The target is adenylate kinase from Alphaproteobacteria.

Target sequence: MNLILLGPPGAGKGTQAKRLEKRLGVKQLSTGDMLRRTISSASDIAHEIKAVIDAGNLVSDNIIMQMISERIDDPDCSKGFILDGFPRNIAQANALEYMLSQKSLRIDHVIEFCVDKEQMVKRILKRATEENRSDDNDDTIRKRMSIYHEQTSSIVPYYQGRFLLNVIDAMKPMDDVTSQIEKILAV

Starting binder sequence: DRIEELKEGVKYFRKYFAKFSKSEAFKILQELVDLFESLKGEMTEEELDFFEKELDDEFDAFFFLLSQ

Modelled complex:
Amino acid sequence: MNLILLGPPGAGKGTQAKRLEKRLGVKQLSTGDMLRRTISSASDIAHEIKAVIDAGNLVSDNIIMQMISERIDDPDCSKGFILDGFPRNIAQANALEYMLSQKSLRIDHVIEFCVDKEQMVKRILKRATEENRSDDNDDTIRKRMSIYHEQTSSIVPYYQGRFLLNVIDAMKPMDDVTSQIEKILAV
Amino acid sequence: DRIEELKEGVKYFRKYFAKFSKSEAFKILQELVDLFESLKGEMTEEELDFFEKELDDEFDAFFFLLSQ
């Protein structure tokens, strides 16, 4: 089972992905985790990413897609995967669909974590205080959420038009959010 | 003390993220990853989970810079 989680920072995607890993045996693949692991490796793609950054260039969607393609071939993805933080635009969504089709794979569900922006900002600020993340502030959080919204504004309609999109209320308690997801997945 | 050094390094990166160039951000993240990997054998499972989450959050923010 192959899933995409859409939602802003702090929406609880990571928590829900961990629960799904335990329930279904799927592997969470966040772009941050994949990039971190790639940078710490001696692989050809790691050297290419470093060279591109050292030259002051952007890492292309082609390089990003190769990183994901190699990662999903690992045995821990044999029961499926959860993508978090990708795709972030239409071009990436099309490239992902094409790459998966070459492996006879598809995305089964896309789950949008629907949030209230103002309540989410408050929640992130409260969490930052409780976890000694005092360096986060209202402006930084709002900027990150605004950037997320602008980047993904086309992704929701893209997957909705493919009848893959499922919306959940991410402002509910975590166990209620888990129940909403399990109902979508019929598990 | 070295686990505390990692914690302070992540806080430093988060605090000044908006001020870094891509090259500066990458160098700092690479140093933080190298430090984390060197300390894994000294960490509890809870510490491992904490730092993996912290680093993944900052790499997600950095990934945004790379894809723009």
């Amino acid at each position: 089972m192959n899933l995409i989680l859409l939602g802003p920072p702090g929406a609880g995607k990571g928590t829900q992905a961990k629960r799904l890993e335990k329930r279904l045996g799927v592997k969470q693949l966040s772009t941050g985790d994949m990039l971190r692991r790639t940078i710490s490796s001696a692989s050809d793609i790691a050297h290419e990413i470093k060279a591109v950054i050292d030259a002051g260039n952007l890492v292309s969607d082609n390089i990003i897609m190769q990183m994901i393609s190699e990662r999903i071939d690992d045995p821990d993805c044999s029961k499926g995967f959860i993508l978090d933080g990708f795709p972030r635009n239409i071009a990436q969504a099309n490239a992902l669909e094409y790459m998966l089709s070459q492996k006879s794979l598809r995305i089964d569900h896309v789950i949008e974590f629907c949030v209230d922006k103002e309540q989410m900002v408050k929640r992130i600020l409260k969490r930052a205080t409780e976890e000694n993340r005092s360096d986060d502030n209202d402006d930084t959080i709002r900027k990150r959420m605004s950037i997320y919204h602008e980047q993904t504004s086309s992704i929701v309609p893209y997957y909705q038009g493919r009848f893959l999109l499922n919306v959940i209320d991410a402002m509910k308690p975590m166990d209620d959010v888990t129940s909403q997801i399990e109902k979508i997945l019929a598990v | 003390d070295r686990i505390e050094e990692l914690k302070e390094g992540v806080k430093y990166f988060r605090k000044y993220f908006a001020k870094f160039s891509k090259s500066e951000a990458f160098k700092i993240l690479q140093e933080l990853v190298d430090l984390f990997e060197s300390l894994k054998g000294e960490m509890t499972e809870e510490e491992l989970d904490f730092f993996e989450k912290e680093l993944d959050d900052e790499f997600d923010a950095f990934f945004f810079l790379l894809s723009q």

Nothing here is measured: structures and binding outcomes alike are computed predictions.

Trial 1 makes F59L in the binder's third helix, where Phe59 rests against target Gly32, Leu35, Arg36 and Ile39. Swapping in leucine is predicted to give a stronger binder, and the substitution is kept. Leu59 retains all these partners except Ile39, which binder Val33 picks up. Binder Ser23 gains a hydrogen bond to target Asp54, and binder Glu37 a salt bridge to target Arg36, while some contact with target Arg88 and Arg133 is lost. A somewhat smaller hydrophobic side chain may let the neighboring helix settle closer.

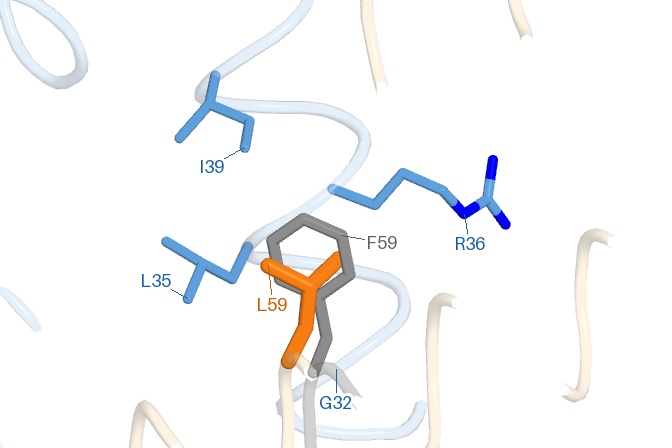
F59L beside target Gly32, Leu35, Arg36 and Ile39, with the old side chain gray, the new one orange and target residues blue. Only one of the repeated predictions is pictured each time, with dashes for its possible hydrogen bonds; the text follows the consensus of the predictions, so the two can differ.

Trial 2 tries F63Y, adding a hydroxyl to a binder ring that sits among target Thr31, Leu35, Ile64 and Met67. The predicted change in binding is essentially none, so Phe63 stays. Tyrosine trades Met67 for contact with target Arg88 and a hydrogen bond to target Gln92. That bond may only repay the cost of taking the hydroxyl out of water.

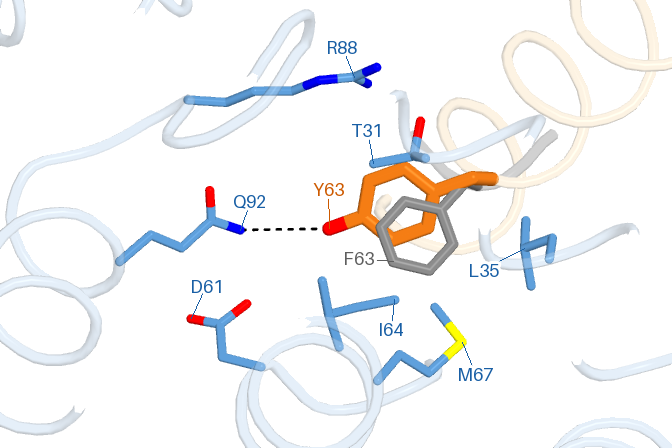
F63Y among target Thr31, Leu35, Ile64, Met67, Arg88 and Gln92.

Trial 3 places K22W in the binder's second helix, where Lys22 only grazes target Ile53 and Leu58. With this substitution, affinity is expected to stay put, and it is not kept. Trp22 lies against Leu58, and binder Arg14 meets target Asp135. The larger side chain is perhaps too peripheral to add much.

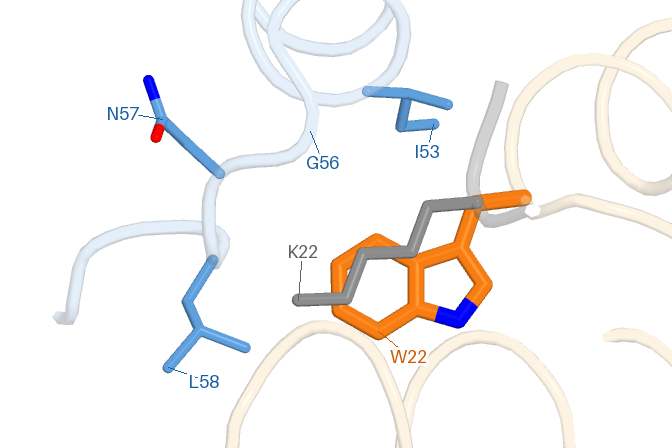
K22W near target Ile53, Gly56, Asn57 and Leu58.

Trial 4 makes V33L, also in the second helix, where Val33 contacts target Arg36, Ile39 and Ser40. Applied to the best design so far, it is predicted to disfavor binding and is dropped. The variant has no reliable placement on the target, so new contacts cannot be read. Leucine may be too long for the gap between the helices.

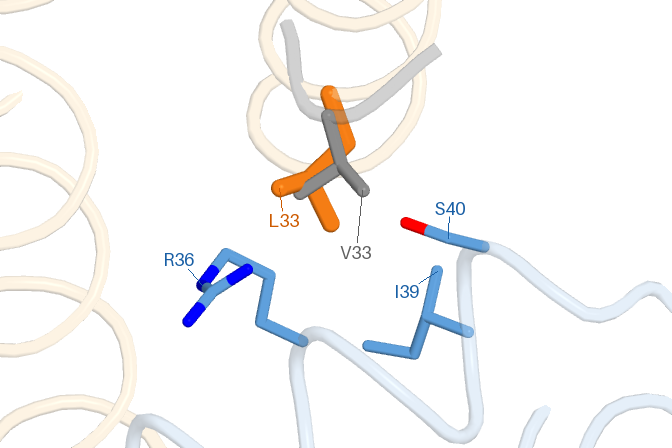
V33L facing target Arg36, Ile39 and Ser40.

Trial 5 combines R14I, D56G and F64Y. Binder Arg14 lies near the like-charged target Arg133, and binder Phe64 leans on target Arg88. Binder Asp56 touches target Gly32 and the similarly negative Asp33, and forms a salt bridge with target Arg36. In the model, the set appears to leave the design far worse at binding, and it is discarded. No dependable pose emerges. Glycine removes the bridging group and could loosen the helix, but its share of the loss is not isolated.

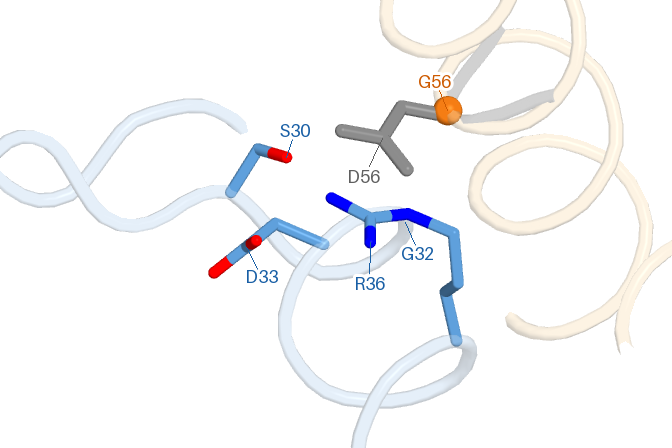
D56G, with the variant laid onto the earlier pose, near target Ser30, Gly32, Asp33 and Arg36.

Trial 6 brings D49N, L55K and E58D into the third helix. Binder Asp49 brushes target Lys18, binder Leu55 rests on target Arg36, and binder Glu58 has no consistent partner. Judged against the best design so far, the set confers greatly diminished predicted binding and is not kept. The bound arrangement is uncertain. A lysine next to Arg36 could repel it, though the other substitutions may contribute.

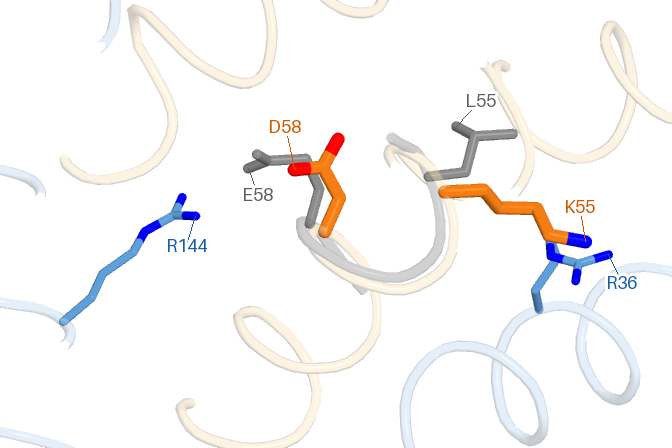
L55K and E58D, with the variant laid onto the earlier pose, near target Arg36 and Arg144.

Trial 7 combines E37Q, D56Y and Q68V. Binder Glu37 and Asp56 both form salt bridges with target Arg36, while the binder's terminal Gln68 skims target Leu58. Swapping these in is predicted to give a much weaker binder, so none is retained. Again the placement is unreliable. Removing both acidic partners of Arg36 is a plausible cause, but the substitutions cannot be judged separately.

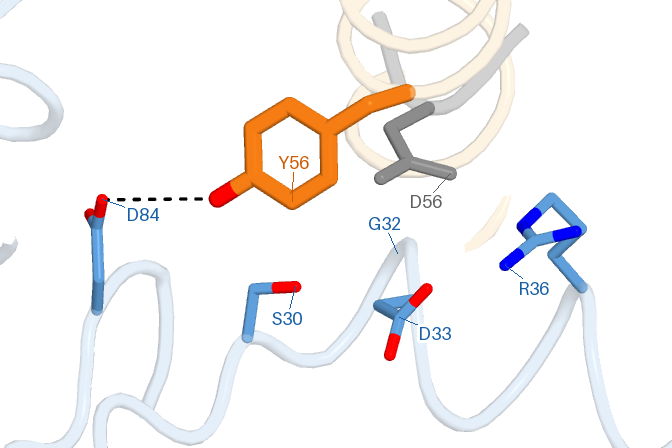
D56Y near target Ser30, Gly32, Asp33, Arg36 and Asp84.

Trial 8 makes F17L, V33A and L59F. Binder Phe17 has no lasting target contact, whereas binder Val33 and Leu59 both touch the target helix bearing Arg36. The computed change in binding is a large decrease, and the set is dropped. There is no trustworthy pose to inspect. Reversing the first trial probably contributes, and the other substitutions could alter packing within the binder.

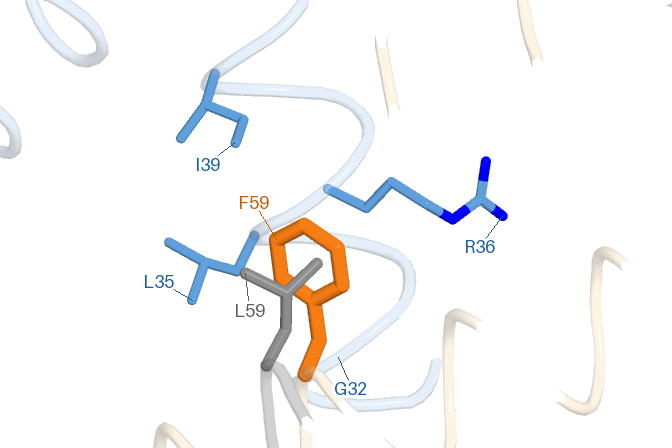
L59F beside target Gly32, Leu35, Arg36 and Ile39.

Trial 9 combines D34E, F36L and D60F. Binder Asp34 has no steady partner, binder Phe36 grazes target Arg36, and binder Asp60 hydrogen-bonds to target Thr31. With these changes, affinity is expected to stay about level, and they are not kept. The binder shifts: its Glu34 hydrogen-bonds to target Ser41, and its Phe60 meets target Thr31, Leu35, Gly85 and Arg88. Binder Glu37 loses its bridge to Arg36, so gains and losses may cancel.

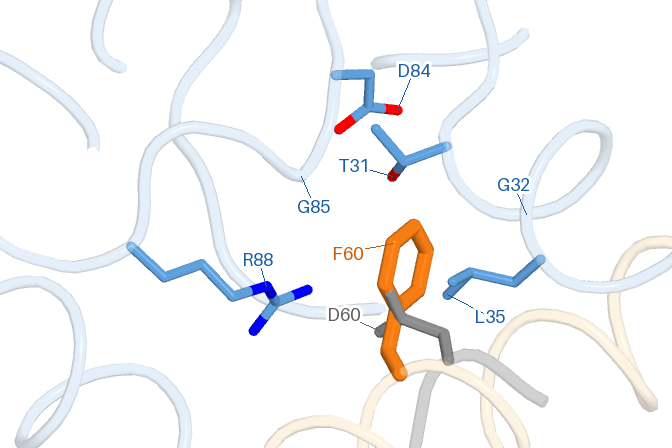
D60F among target Thr31, Gly32, Leu35, Asp84, Gly85 and Arg88.

Trial 10 makes D60T alone, replacing the same partner of target Thr31. Applied to the best design so far, it is predicted to be neutral for binding, and Asp60 stays. Thr60 loses the hydrogen bond and only brushes target Gly32 and Leu35, while the binder's second helix trades contacts with target Ser40 for ones with Ser41. The bond to Thr31 seems replaceable.

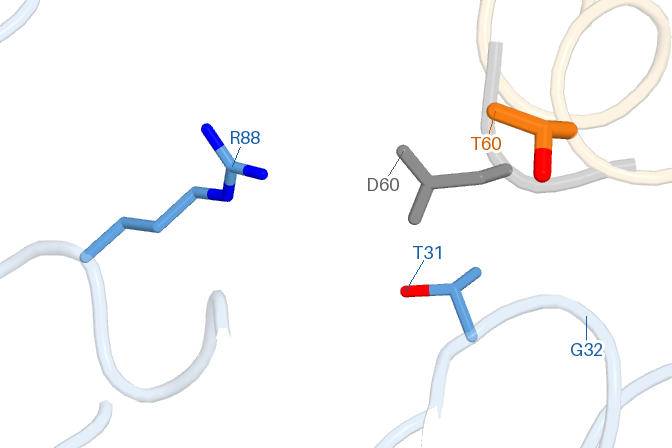
D60T near target Thr31, Gly32 and Arg88.

Trial 11 makes F64D in the third helix, where the binder's ring lies against target Arg88. In the model, this appears to leave the design better at binding, and it is carried forward. Asp64 forms a salt bridge with that arginine. A complementary charge probably suits this spot better than an aromatic surface does.

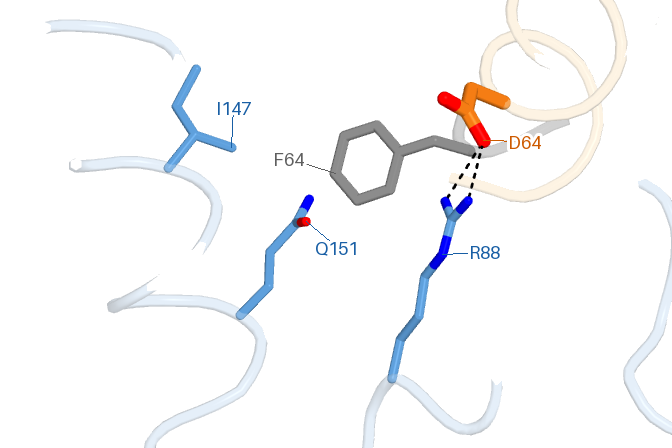
F64D near target Arg88, Ile147 and Gln151.

Trial 12 tries D60E. Binder Asp60 now hydrogen-bonds to the side chain of target Thr31 and the backbone of target Thr31 and Gly32. Judged against the best design so far, the substitution confers no clear change in predicted binding and is set aside. The longer Glu60 gives up those bonds for a salt bridge to target Arg88, apparently an even exchange.

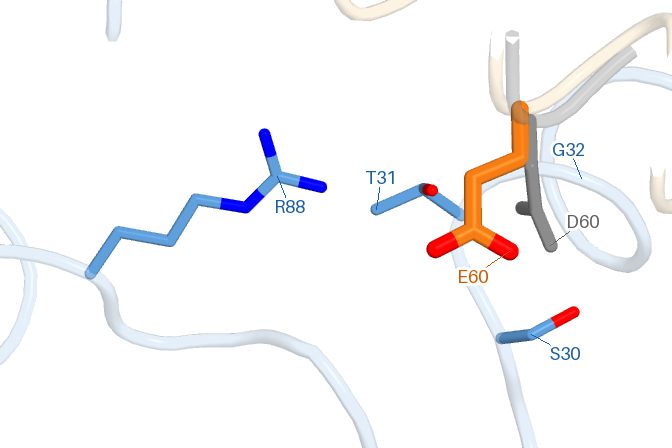
D60E near target Ser30, Thr31, Gly32 and Arg88.

Trial 13 makes L66Y near the end of the third helix. Binder Leu66 nestles against target Ile53 and Val59 and shares a backbone hydrogen bond with Val59. Swapping in tyrosine is predicted to give a weaker binder, so it is dropped. The pose shifts, the bond to Val59 disappears, and Tyr66 only skims target Leu58 and Val59. The ring is probably too bulky for this hydrophobic site.

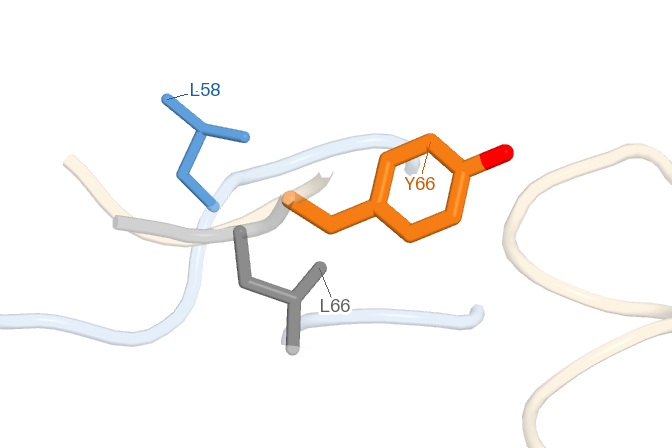
L66Y near target Leu58, with the old binder laid onto the new pose.

Trial 14 makes L66I at the same contact with target Ile53 and Val59. The computed change in binding is an increase, and the substitution is kept. Ile66 preserves both partners and the backbone hydrogen bond, so the contacts alone do not explain the gain. Its different branching may fit the surface more closely.

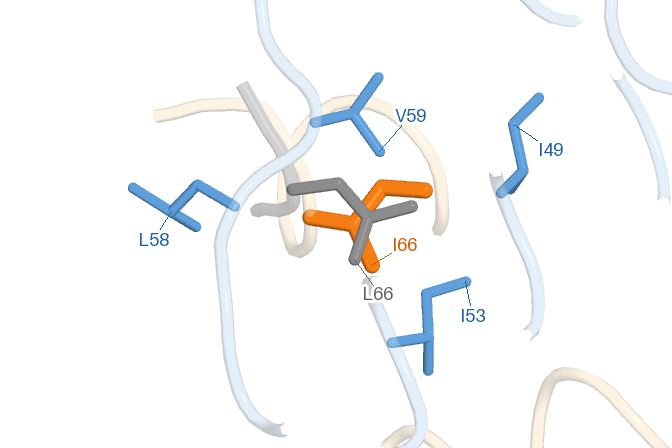
L66I among target Ile49, Ile53, Leu58 and Val59.

Trial 15 tests V33A alone, where binder Val33 touches target Arg36, Ile39 and Ser40. With alanine, affinity is expected to hold steady, and valine stays. Ala33 reaches only Ile39, while binder Phe36 replaces binder Glu52 against Arg36. This position seems to tolerate shrinking better than lengthening, which suggests that V33A alone does not account for trial 8.

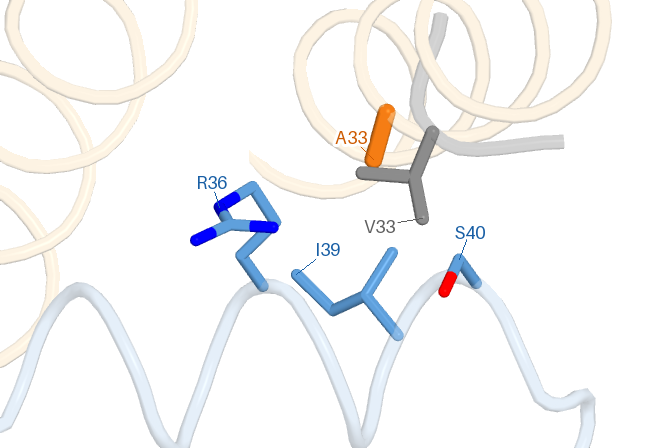
V33A facing target Arg36, Ile39 and Ser40.

Trial 16 makes L59A, trimming the binder side chain that covers target Gly32, Leu35 and Arg36. Applied to the best design so far, it is predicted to disfavor binding strongly and is discarded. Ala59 still touches Gly32 and Leu35 but no longer reaches Arg36. It probably leaves a cavity, making leucine the best fit of the sizes tried.

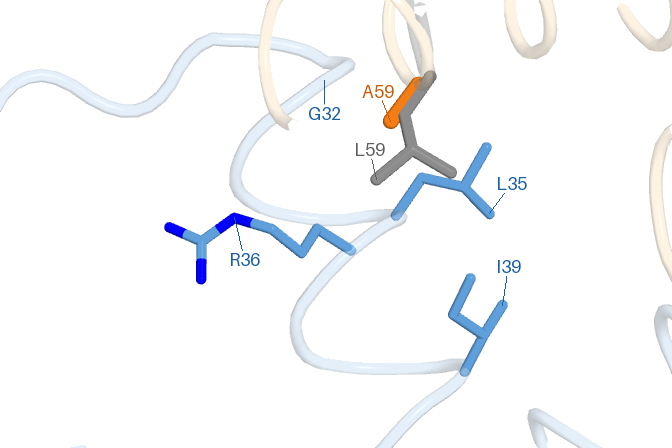
L59A beside target Gly32, Leu35, Arg36 and Ile39.

Trial 17 combines K27D, Q30K and F62L. Binder Lys27 has no regular partner, binder Gln30 rests on target Ile39, and binder Phe62 on target Ile53. In the model, the set appears to leave the design better at binding, and all three are kept. Asp27 forms a salt bridge with target Lys50, which also gains a hydrogen bond from binder Ser23. Lys30 hardly reaches Ile39, and Leu62 lies against target Leu35. Both the charge reversal and the repacking could help, but neither is isolated.

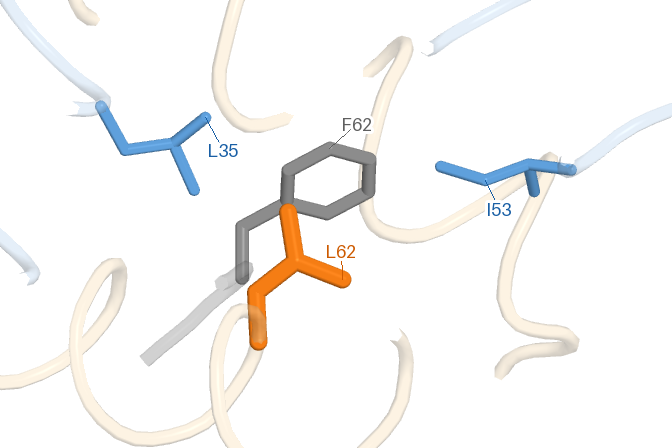
F62L near target Leu35 and Ile53.

The best design overall comes from trial 17 and carries K27D, Q30K, F59L, F62L, F64D and L66I. It is predicted to bind far better than the starting design, and its interface is modelled with confidence.

Final binder sequence: DRIEELKEGVKYFRKYFAKFSKSEAFDILKELVDLFESLKGEMTEEELDFFEKELDDELDALFDLISQ

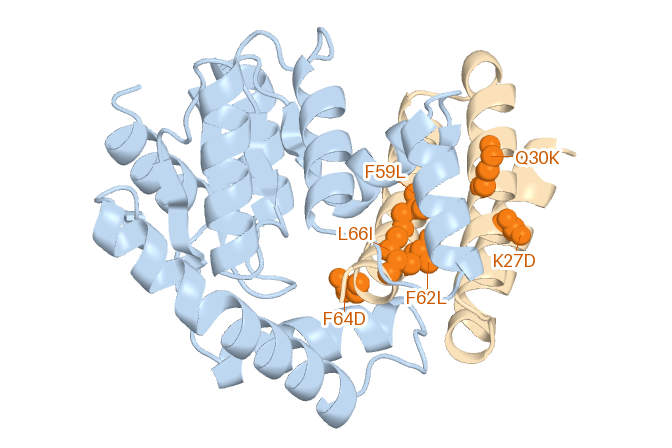
The whole final complex, with the target pale blue, the binder pale orange and the side chains that differ from the start as orange spheres.

The predictions favor a binder whose second and third helices present hydrophobic side chains of closely matched size. Binder position 59 does best with leucine against target Gly32, Leu35 and Arg36, and position 66 with isoleucine against target Ile53 and Val59. Binder Phe26, Val33, Leu62 and Phe63 complete this surface, with alanine tolerated at 33 and tyrosine at 63.

Around that surface, the predictions favor acids facing the target's basic residues. The clearest case is binder Asp64 opposite target Arg88. Binder Asp27 opposite target Lys50 and binder Asp56 opposite target Arg36 fit the pattern, though their support comes from combined substitutions. Binder position 60 accepts varied side chains. The choices to avoid in the binder are alanine or phenylalanine at 59, leucine at 33 and tyrosine at 66, and, less certainly, removing acids or adding positive charge near target Arg36.